Reading the interface of a minibinder for a nucleoside 2-deoxyribosyltransferase

The target surface covered by this binder is a mix of helices, strands and loops, bearing both nonpolar and charged side chains. It belongs to a nucleoside 2-deoxyribosyltransferase from Pseudomonas, and the sequence shown may be just one domain. All structures and outcomes here come from computation, not measurement.

Target sequence: MIMVVGGIYRERCMRPAWDDIYGSAGRAATAIARFGGRAELHACVDSDTQVVVEARAAAEGFAFNLTTSQAGVTFEYIHGLATPDIRCDNHASSQLQVSSEKVLRFGMIKGTAVVHAEYAVFDPQNAEGPESFNANGSTAKHLALVLNRHEANLLLPDSNGLLPEEIAAALAKLERAEVVVCWR

Starting binder, 69 residues: VDSFDDLDDDPVFVKNTDPDLDLPKAGVISNKELLELGLGEKAEELEEFVDDPAVGFAIRVFFLFIKNN

This is the structural model for those sequences.
């Protein structure tokens, strides 16, 4: 069983008109299930989003453990090429707690997931900026970090002038990761 | 033009201290090579299901990392 942890968000567009629910963790759980793997999605959702996630889990064949939140995060687009407005209807942050042998963790907007794992892979992508794996008290015996170069630079003060290999090595040391994969 | 297809030749920078993991200790591989190492023949199936390159990378690394368990 693979625990997949991250944000589930509503996306709304005016032109063309559409309304959808998505997120990195939902995409990952779907992909693992389609590969014949066993995934369990952990996310914070509002009551409307919960219904959609449960239906998708049933259709795709992954398990879920959803925490109900009074506030969802919504991305609102005037049109498909616009920069979205990011809205949250309350001031409280969502927090997940996940302990498992194998965890795939994604960054969360307006929330965080405290993870305790034997093996963790962390993709810190986040519209609000990347978070270090252990900043919220998360622990992993074996950590791999997967991120783009912009996120790596944000986590590494004074990374100007470093070669790509030096950035990856410095980040592995800083984050105590056995593996760093940095893509462009 | 598909943005996933445009990423196939992009360099991926790797730092790896796990001697059992089939990745460079420090170096560069292509995006396509990283995908094939983690997923083998199923690599193309993953691209069909994932419309976000960052999520695709996370899944690839996850399967590589857990296979050395």
């Amino acid at each position: 069983m693979i625990m997949v942890v991250g944000g589930i968000y509503r996306e709304r567009c005016m032109r063309p008109a559409w309304d959808d629910i998505y997120g990195s963790a939902g995409r990952a759980a779907t992909a693992i299930a389609r590969f014949g793997g066993r995934a369990e999605l952990h996310a914070c959702v509002d009551s409307d989003t919960q219904v959609v996630v449960e239906a998708r889990a049933a259709a795709e064949g992954f398990a879920f453990n959803l925490t109900t939140s009074q506030a969802g995060v919504t991305f609102e687009y005037i049109h498909g090429l616009a920069t979205p407005d990011i809205r949250c209807d309350n001031h409280a942050s969502s927090q997940l707690q996940v302990s498992s042998e194998k965890v795939l963790r994604f960054g969360m907007i307006k929330g965080t997931a405290v993870v305790h794992a034997e093996y963790a892979v962390f993709d810190p992508q986040n519209a609000e900026g990347p978070e270090s794996f252990n900043a919220n008290g998360s622990t992993a015996k074996h950590l791999a970090l997967v991120l783009n170069r912009h996120e790596a630079n944000l986590l590494l003060p004074d990374s100007n002038g470093l070669l790509p290999e030096e950035i990856a090595a410095a980040l592995a040391k800083l984050e105590r990761a056995e593996v760093v994969v940095c893509w462009r | 033009v598909d943005s996933f297809d445009d990423l196939d030749d992009d360099p991926v920078f790797v730092k790896n201290t796990d001697p059992d993991l089939d990745l460079p200790k420090a170096g560069v591989i292509s995006n396509k090579e990283l995908l094939e190492l983690g997923l083998g023949e199923k690599a193309e199936e993953l691209e069909e299901f994932v419309d976000d390159p960052a999520v695709g990378f996370a899944i690839r690394v996850f399967f590589l990392f857990i296979k050395n368990n």

Edits always belong to the binder. Each candidate is compared with the parent sequence, meaning the best design so far. The first parent is the starting binder, which has no reliably predicted position on the target.

Problem. Do Ala58Gly and Ile66Pro make a better or a worse predicted binder?

Solution. A worse one, so the parent stays. Neither sequence docks convincingly, leaving no contacts to compare. Both edits lie in the binder's third helix, and glycine and proline tend to destabilize helices, which may explain the decline.

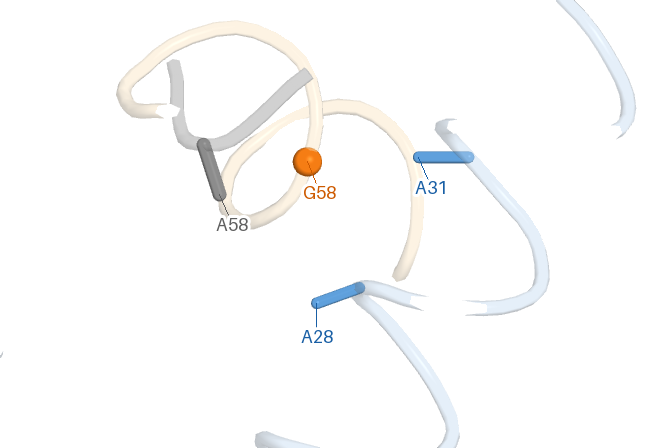
Ala58Gly near target Ala28 and Ala31, with the old binder laid onto the new pose; old side chains are gray, new ones orange and target residues blue. These views use one predicted model apiece and draw its polar contacts as dashes; some don't hold up in repeat predictions, and the text doesn't count them.

Problem. Would Glu45Trp, Val55Tyr, Phe62Ile and Phe65Trp be expected to raise or lower binding?

Solution. Lower it, most likely, and they are dropped. The candidate adds large aromatics to the second and third helices and removes a ring at position 62. Its placement remains uncertain, so contacts cannot identify the cause.

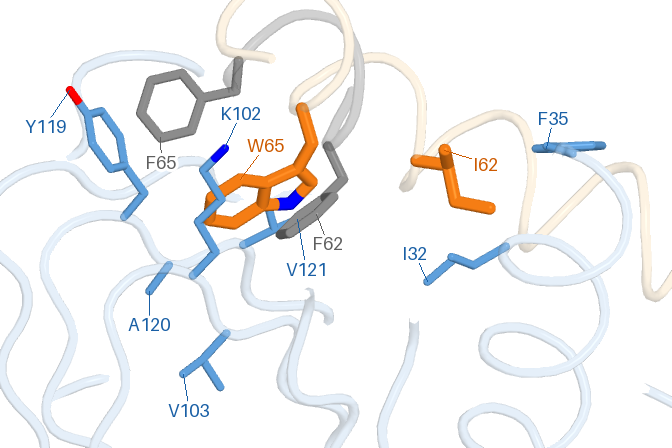
Phe65Trp and Phe62Ile with target Ile32, Phe35, Lys102 and Tyr119 among the residues drawn.

Problem. Is predicted binding preserved with Val28Asn and Pro53Tyr?

Solution. Yes, essentially. A polar residue in the second strand and an aromatic in the third helix leave the binder without a settled position, and the parent stays.

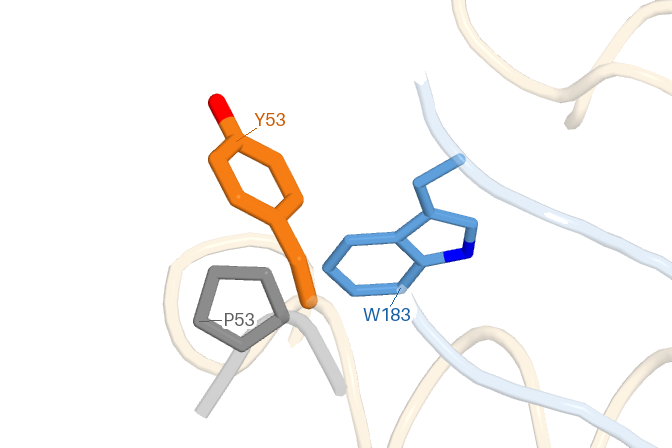
Pro53Tyr beside target Trp183.

Problem. Is the binder predicted to be better or worse with Phe13Ile and Lys42Tyr?

Solution. Neither; it stays comparable. The first strand loses a ring and the second helix trades a charge for one, but no dependable interface appears. Neither edit is kept.

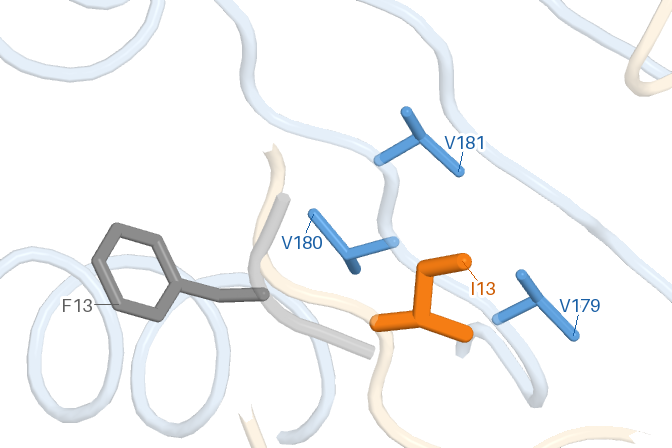
Phe13Ile near target Val179, Val180 and Val181, with the old binder laid onto the new pose.

Problem. Would Leu21Glu be expected to raise or lower binding?

Solution. It would likely leave binding unchanged. Making this loop residue acidic does not by itself settle the binder on the target, and the parent stands.

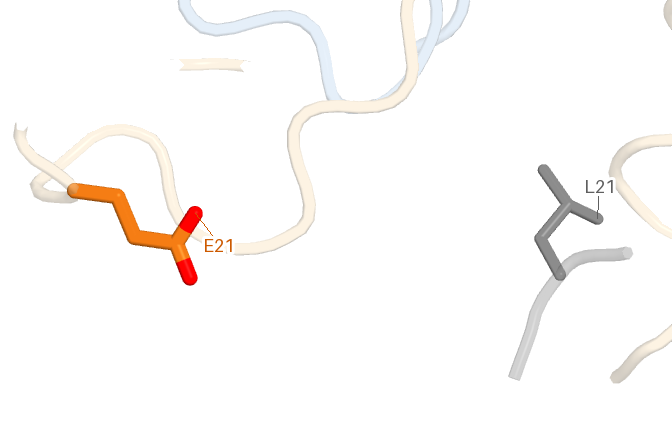
Leu21Glu, with the old binder laid onto the new pose and no target residue close enough to draw.

Problem. Does predicted binding hold up with Thr17Ile and Val61Ala?

Solution. No, it is reduced, and both are discarded. A loop loses a hydroxyl group and the third helix loses nonpolar bulk. With docking still uncertain, contacts offer no explanation.

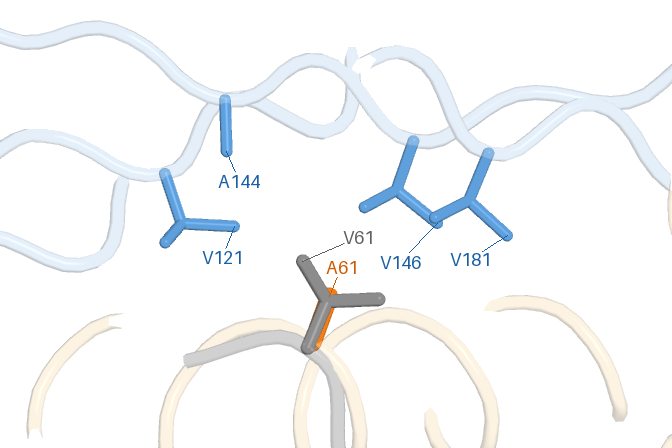
Val61Ala with target Val121, Ala144, Val146 and Val181.

Problem. Do Phe13Val and Asp18Glu give a better or a worse predicted binder?

Solution. Neither; it is about the same, so the parent stays. Shrinking the strand residue and lengthening a loop acid produce no reliable binding arrangement.

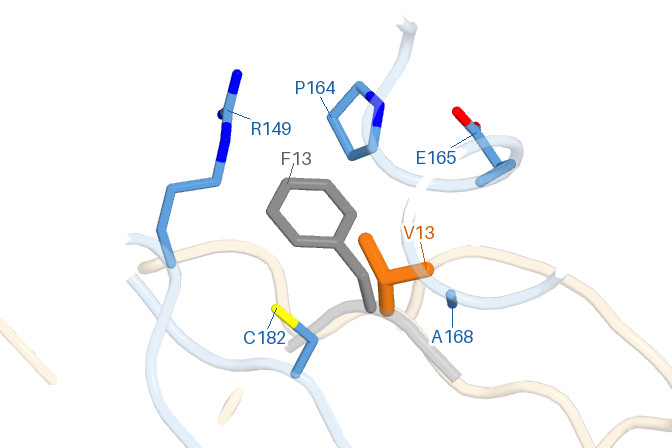
Phe13Val with target Arg149, Pro164, Glu165, Ala168 and Cys182.

Problem. Should Leu46Phe and Phe49Tyr raise or lower predicted binding?

Solution. Raise it, most likely, and this candidate becomes the parent. The binder now docks convincingly. On its second helix, Phe46 rests against target Phe35, while Tyr49 lies against target Thr30, Ala31 and Arg34. Ring-to-ring packing, with a more polar tyrosine beside the arginine, plausibly anchors the helix, although the two edits cannot be credited separately.

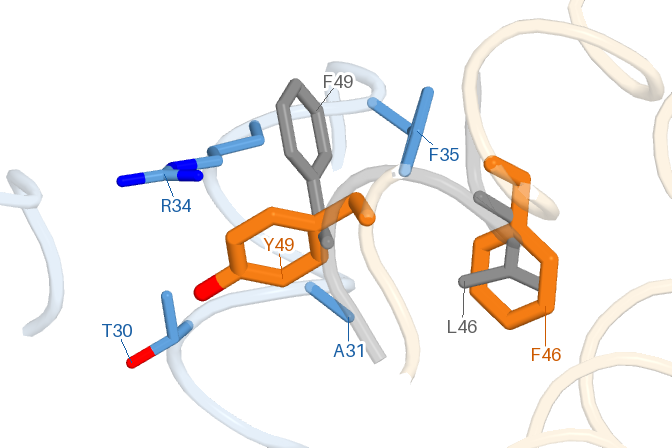
Phe49Tyr and Leu46Phe with target Thr30, Ala31, Arg34 and Phe35.

Problem. Is modelled binding preserved with Leu7Ile, Leu21His, Glu45Asp and Phe63Met?

Solution. No, it is reduced, and the parent stays. The defined placement disappears. In the parent, helical Glu45 and Phe63 meet target Phe35 and Ile32 respectively, while the two loop leucines make little or no contact. Shortening the acid or removing the ring may therefore weaken packing against that target helix.

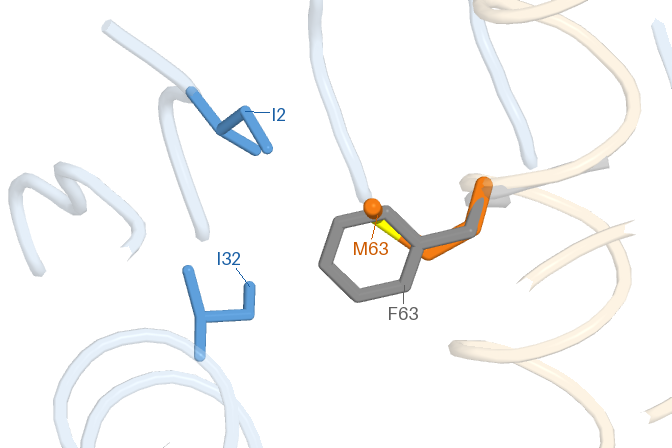
Phe63Met with target Ile2 and Ile32.

Problem. Do Val12Ile, Phe13Leu, Phe63Tyr and Asn69His make the predicted binder better or worse?

Solution. Better, and all four are carried forward. In the first strand, Ile12 extends a light contact with target Val181 and Cys182 to Trp183. Leu13 retains the packing on target Pro164 and backbone hydrogen bond to Cys182, and also reaches Arg149. Residue 63 shifts from target Ile32 to Ile2 and Phe35, and the previously unengaged final residue now meets target Tyr119. Broader coverage may explain the gain, but no edit is isolated.

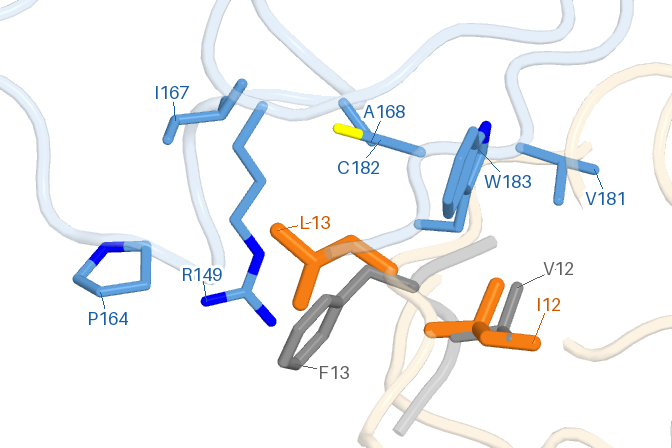
Phe13Leu and Val12Ile with target Arg149, Pro164, Cys182 and Trp183 among the residues drawn.

Problem. Is Thr17Arg expected to raise or lower binding?

Solution. Lower it sharply, so it is rejected. Loop residue Thr17 hydrogen-bonds to the backbone of target Glu178, whereas Arg17 loses that link and lies against target Arg176. Repulsion between the positive charges is a likely cause. Elsewhere, binder Asp10 loses its salt bridge to target Arg184, and Leu13 loses its hold on target Pro164 and Cys182.

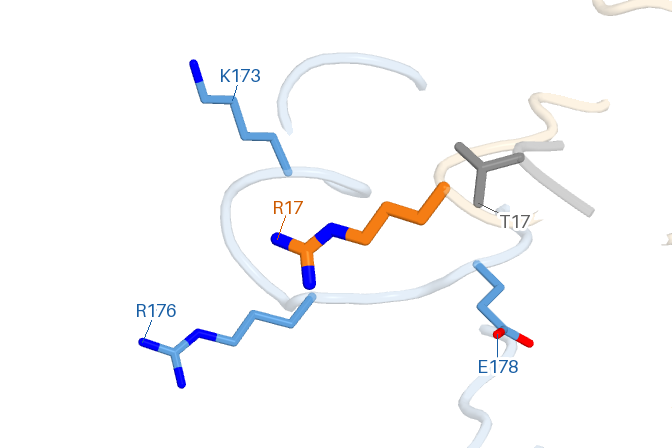
Thr17Arg with target Lys173, Arg176 and Glu178.

Problem. Does predicted binding survive Leu21Phe and Leu39Glu?

Solution. No, it is greatly reduced, and the parent stays. The binder no longer docks reliably. Of these loop residues, Leu21 only grazes target Val179, while Leu39 packs against target Phe35. Placing a charge against that ring is a plausible cost, though the added bulk at position 21 may contribute.

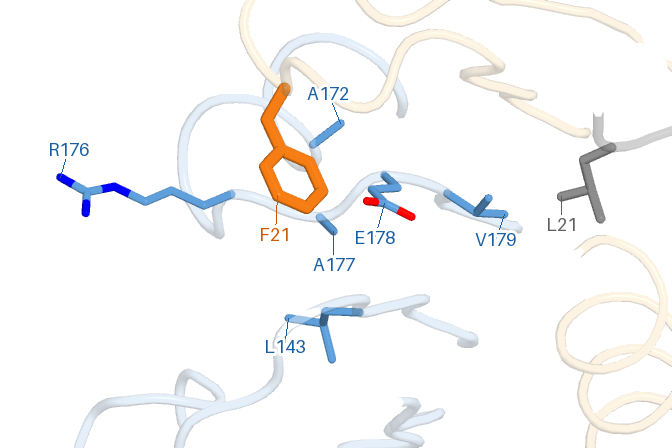
Leu21Phe near target Leu143, Arg176 and Val179, with the variant laid onto the earlier design's pose.

Problem. Do Ile12Trp, Leu13Lys, Leu39Pro and Ala58Lys yield a better or a worse predicted binder?

Solution. A far worse one, with no trustworthy placement, and none is kept. The edits enlarge a strand residue near target Val181, add charges where the parent meets target Pro164 and Phe106, and replace a leucine lying against target Phe35. Any of these could disrupt close nonpolar packing.

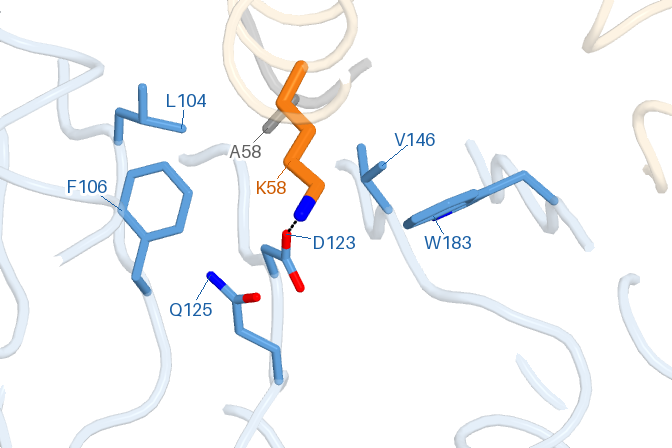
Ala58Lys with target Leu104, Phe106, Asp123 and Trp183 among the residues drawn.

Problem. Would Phe65Leu be expected to raise or lower binding?

Solution. Raise it, most likely, giving a new parent. From the third helix, Phe65 touches target Tyr119, Val121, His142, Leu143, Ala144 and Val179. Leu65 keeps Tyr119 and His142 and adds Glu178, so the smaller side chain may simply seat better.

The binder's first strand also shifts: Ile12 takes over from Leu13 at target Pro164 and the Cys182 backbone. Binder Asp10 loses its salt bridge to target Arg184, as it does with Thr17Arg, so that bridge seems dispensable.

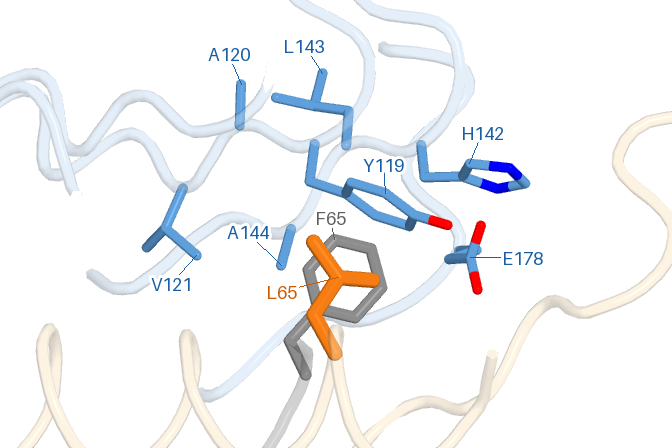
Phe65Leu with target Tyr119, Val121, His142 and Glu178 among the residues drawn.

Problem. Is predicted binding preserved with Thr17Pro and Leu21Asp?

Solution. Preserved and improved, and both join the parent sequence. In this parent, residue 17 only brushes target Glu178 and residue 21 has no steady partner, and the edits change neither. Elsewhere, binder Phe62 gains target Tyr119, while binder Pro24 leaves target Lys173. The contacts explain little; proline may stiffen the loop, and aspartate may suit an exposed position.

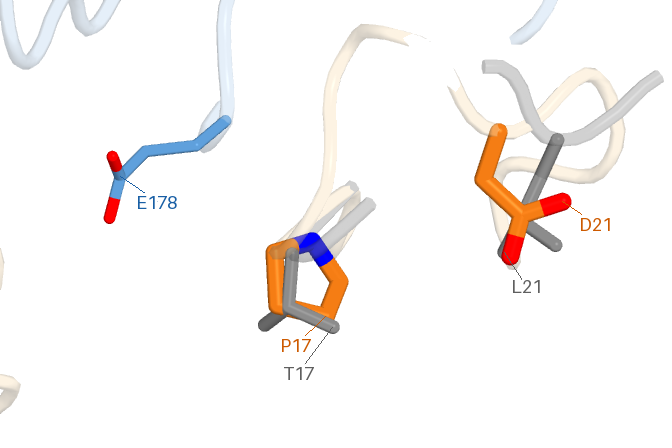
Thr17Pro and Leu21Asp with target Glu178.

Problem. Is the predicted binder better or worse with Pro11Leu and Phe57Arg?

Solution. Far worse, and the parent stays. Loop residue 11 and helix residue 57 both still touch target Trp183, and Leu11 adds target Val181, but binder Phe62 loses target Tyr119. Proline and phenylalanine may fit the tryptophan ring better than their flexible replacements.

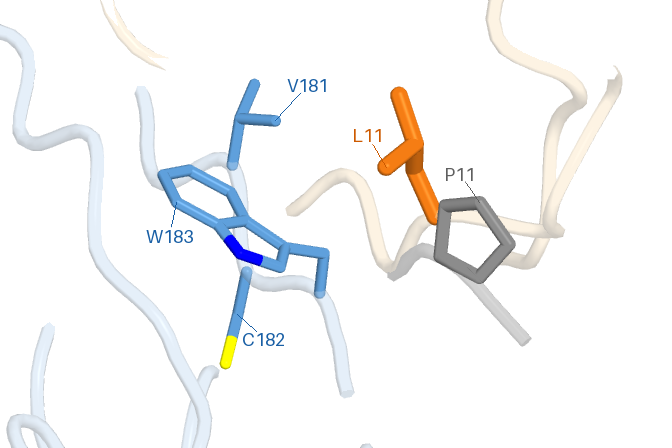
Pro11Leu with target Val181, Cys182 and Trp183.

Problem. Should Asp22Asn and Asn68Leu raise or lower predicted binding?

Solution. Lower it substantially, so both are dropped. Loop residue 22 still skims target Lys173, and helix residue 68 still skims target Val179. Neutralizing the aspartate may remove an attraction to the lysine. More distant packing is also lost, between binder Val28, Glu45 and Ala54 and target Glu165, Phe35 and Trp183 respectively.

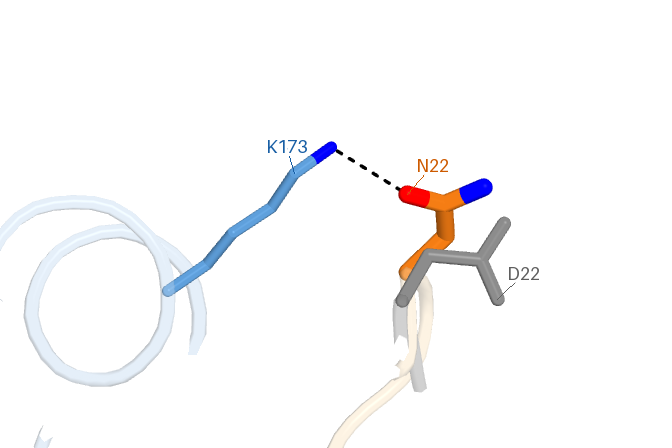
Asp22Asn beside target Lys173.

Problem. Is modelled binding maintained with Pro11Leu and Gly27Lys?

Solution. No, it is greatly reduced, and the parent stays. Residue 11 still meets target Trp183, and residue 27, in the second strand, has no steady target contact either way. Contacts do not explain the loss. Both candidates carrying Pro11Leu fare badly, suggesting that proline shapes the loop, but that edit is never tested alone.

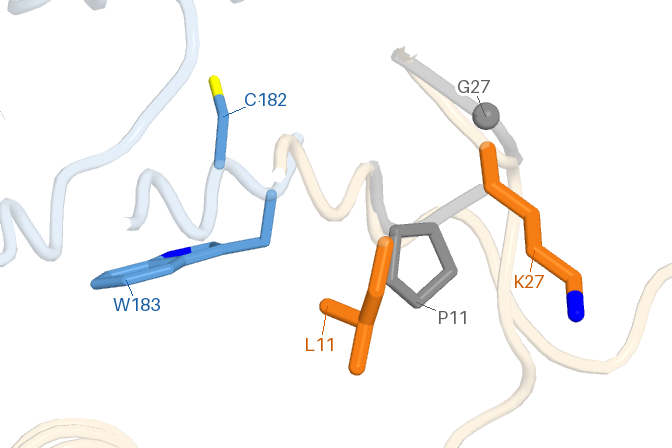
Pro11Leu and Gly27Lys with target Cys182 and Trp183.

The best design overall carries Val12Ile, Phe13Leu, Thr17Pro, Leu21Asp, Leu46Phe, Phe49Tyr, Phe63Tyr, Phe65Leu and Asn69His. It is predicted to bind far better than the starting binder, with a confidently modelled interface.

Final binder: VDSFDDLDDDPILVKNPDPDDDLPKAGVISNKELLELGLGEKAEEFEEYVDDPAVGFAIRVFYLLIKNH

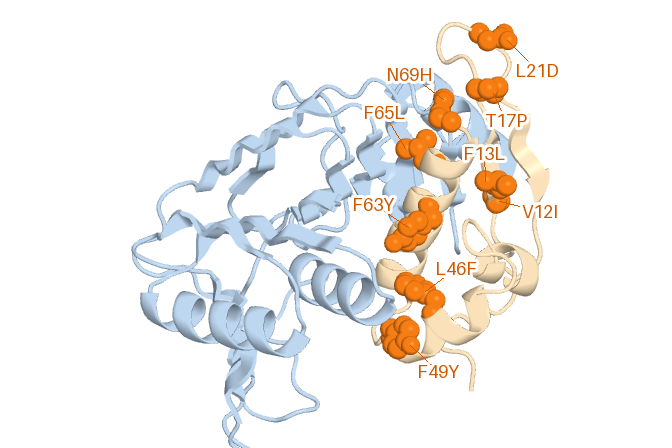
The final complex, with the target pale blue, the binder pale orange and side chains that differ from the start as orange spheres.

The predictions favor aromatics at binder positions 46, 49 and 63, together with Leu39, around target Phe35. They favor a largely nonpolar third helix: Ala58 against target Phe106, Val61 and Phe62 against the target strand carrying Val121, and leucine rather than phenylalanine at 65, beside target Tyr119 and His142. Binder Pro11 and Phe57 cover target Trp183.

In the final model, aliphatic Ile12 and Val14 of the binder pair through their backbones with target Cys182 and Val180. Polar residues complete the interface: binder Asp9 and Asp20 form salt bridges with target Arg149 and Arg176, and binder His69 hydrogen-bonds to target His142 and Glu178.

The clearest thing to avoid is a positive charge at binder position 17, near target Arg176. More tentatively, since these edits come in groups, the predictions discourage new charges at nonpolar contacts, helix breakers at 58 and 66, and replacing binder Pro11 or Asp22.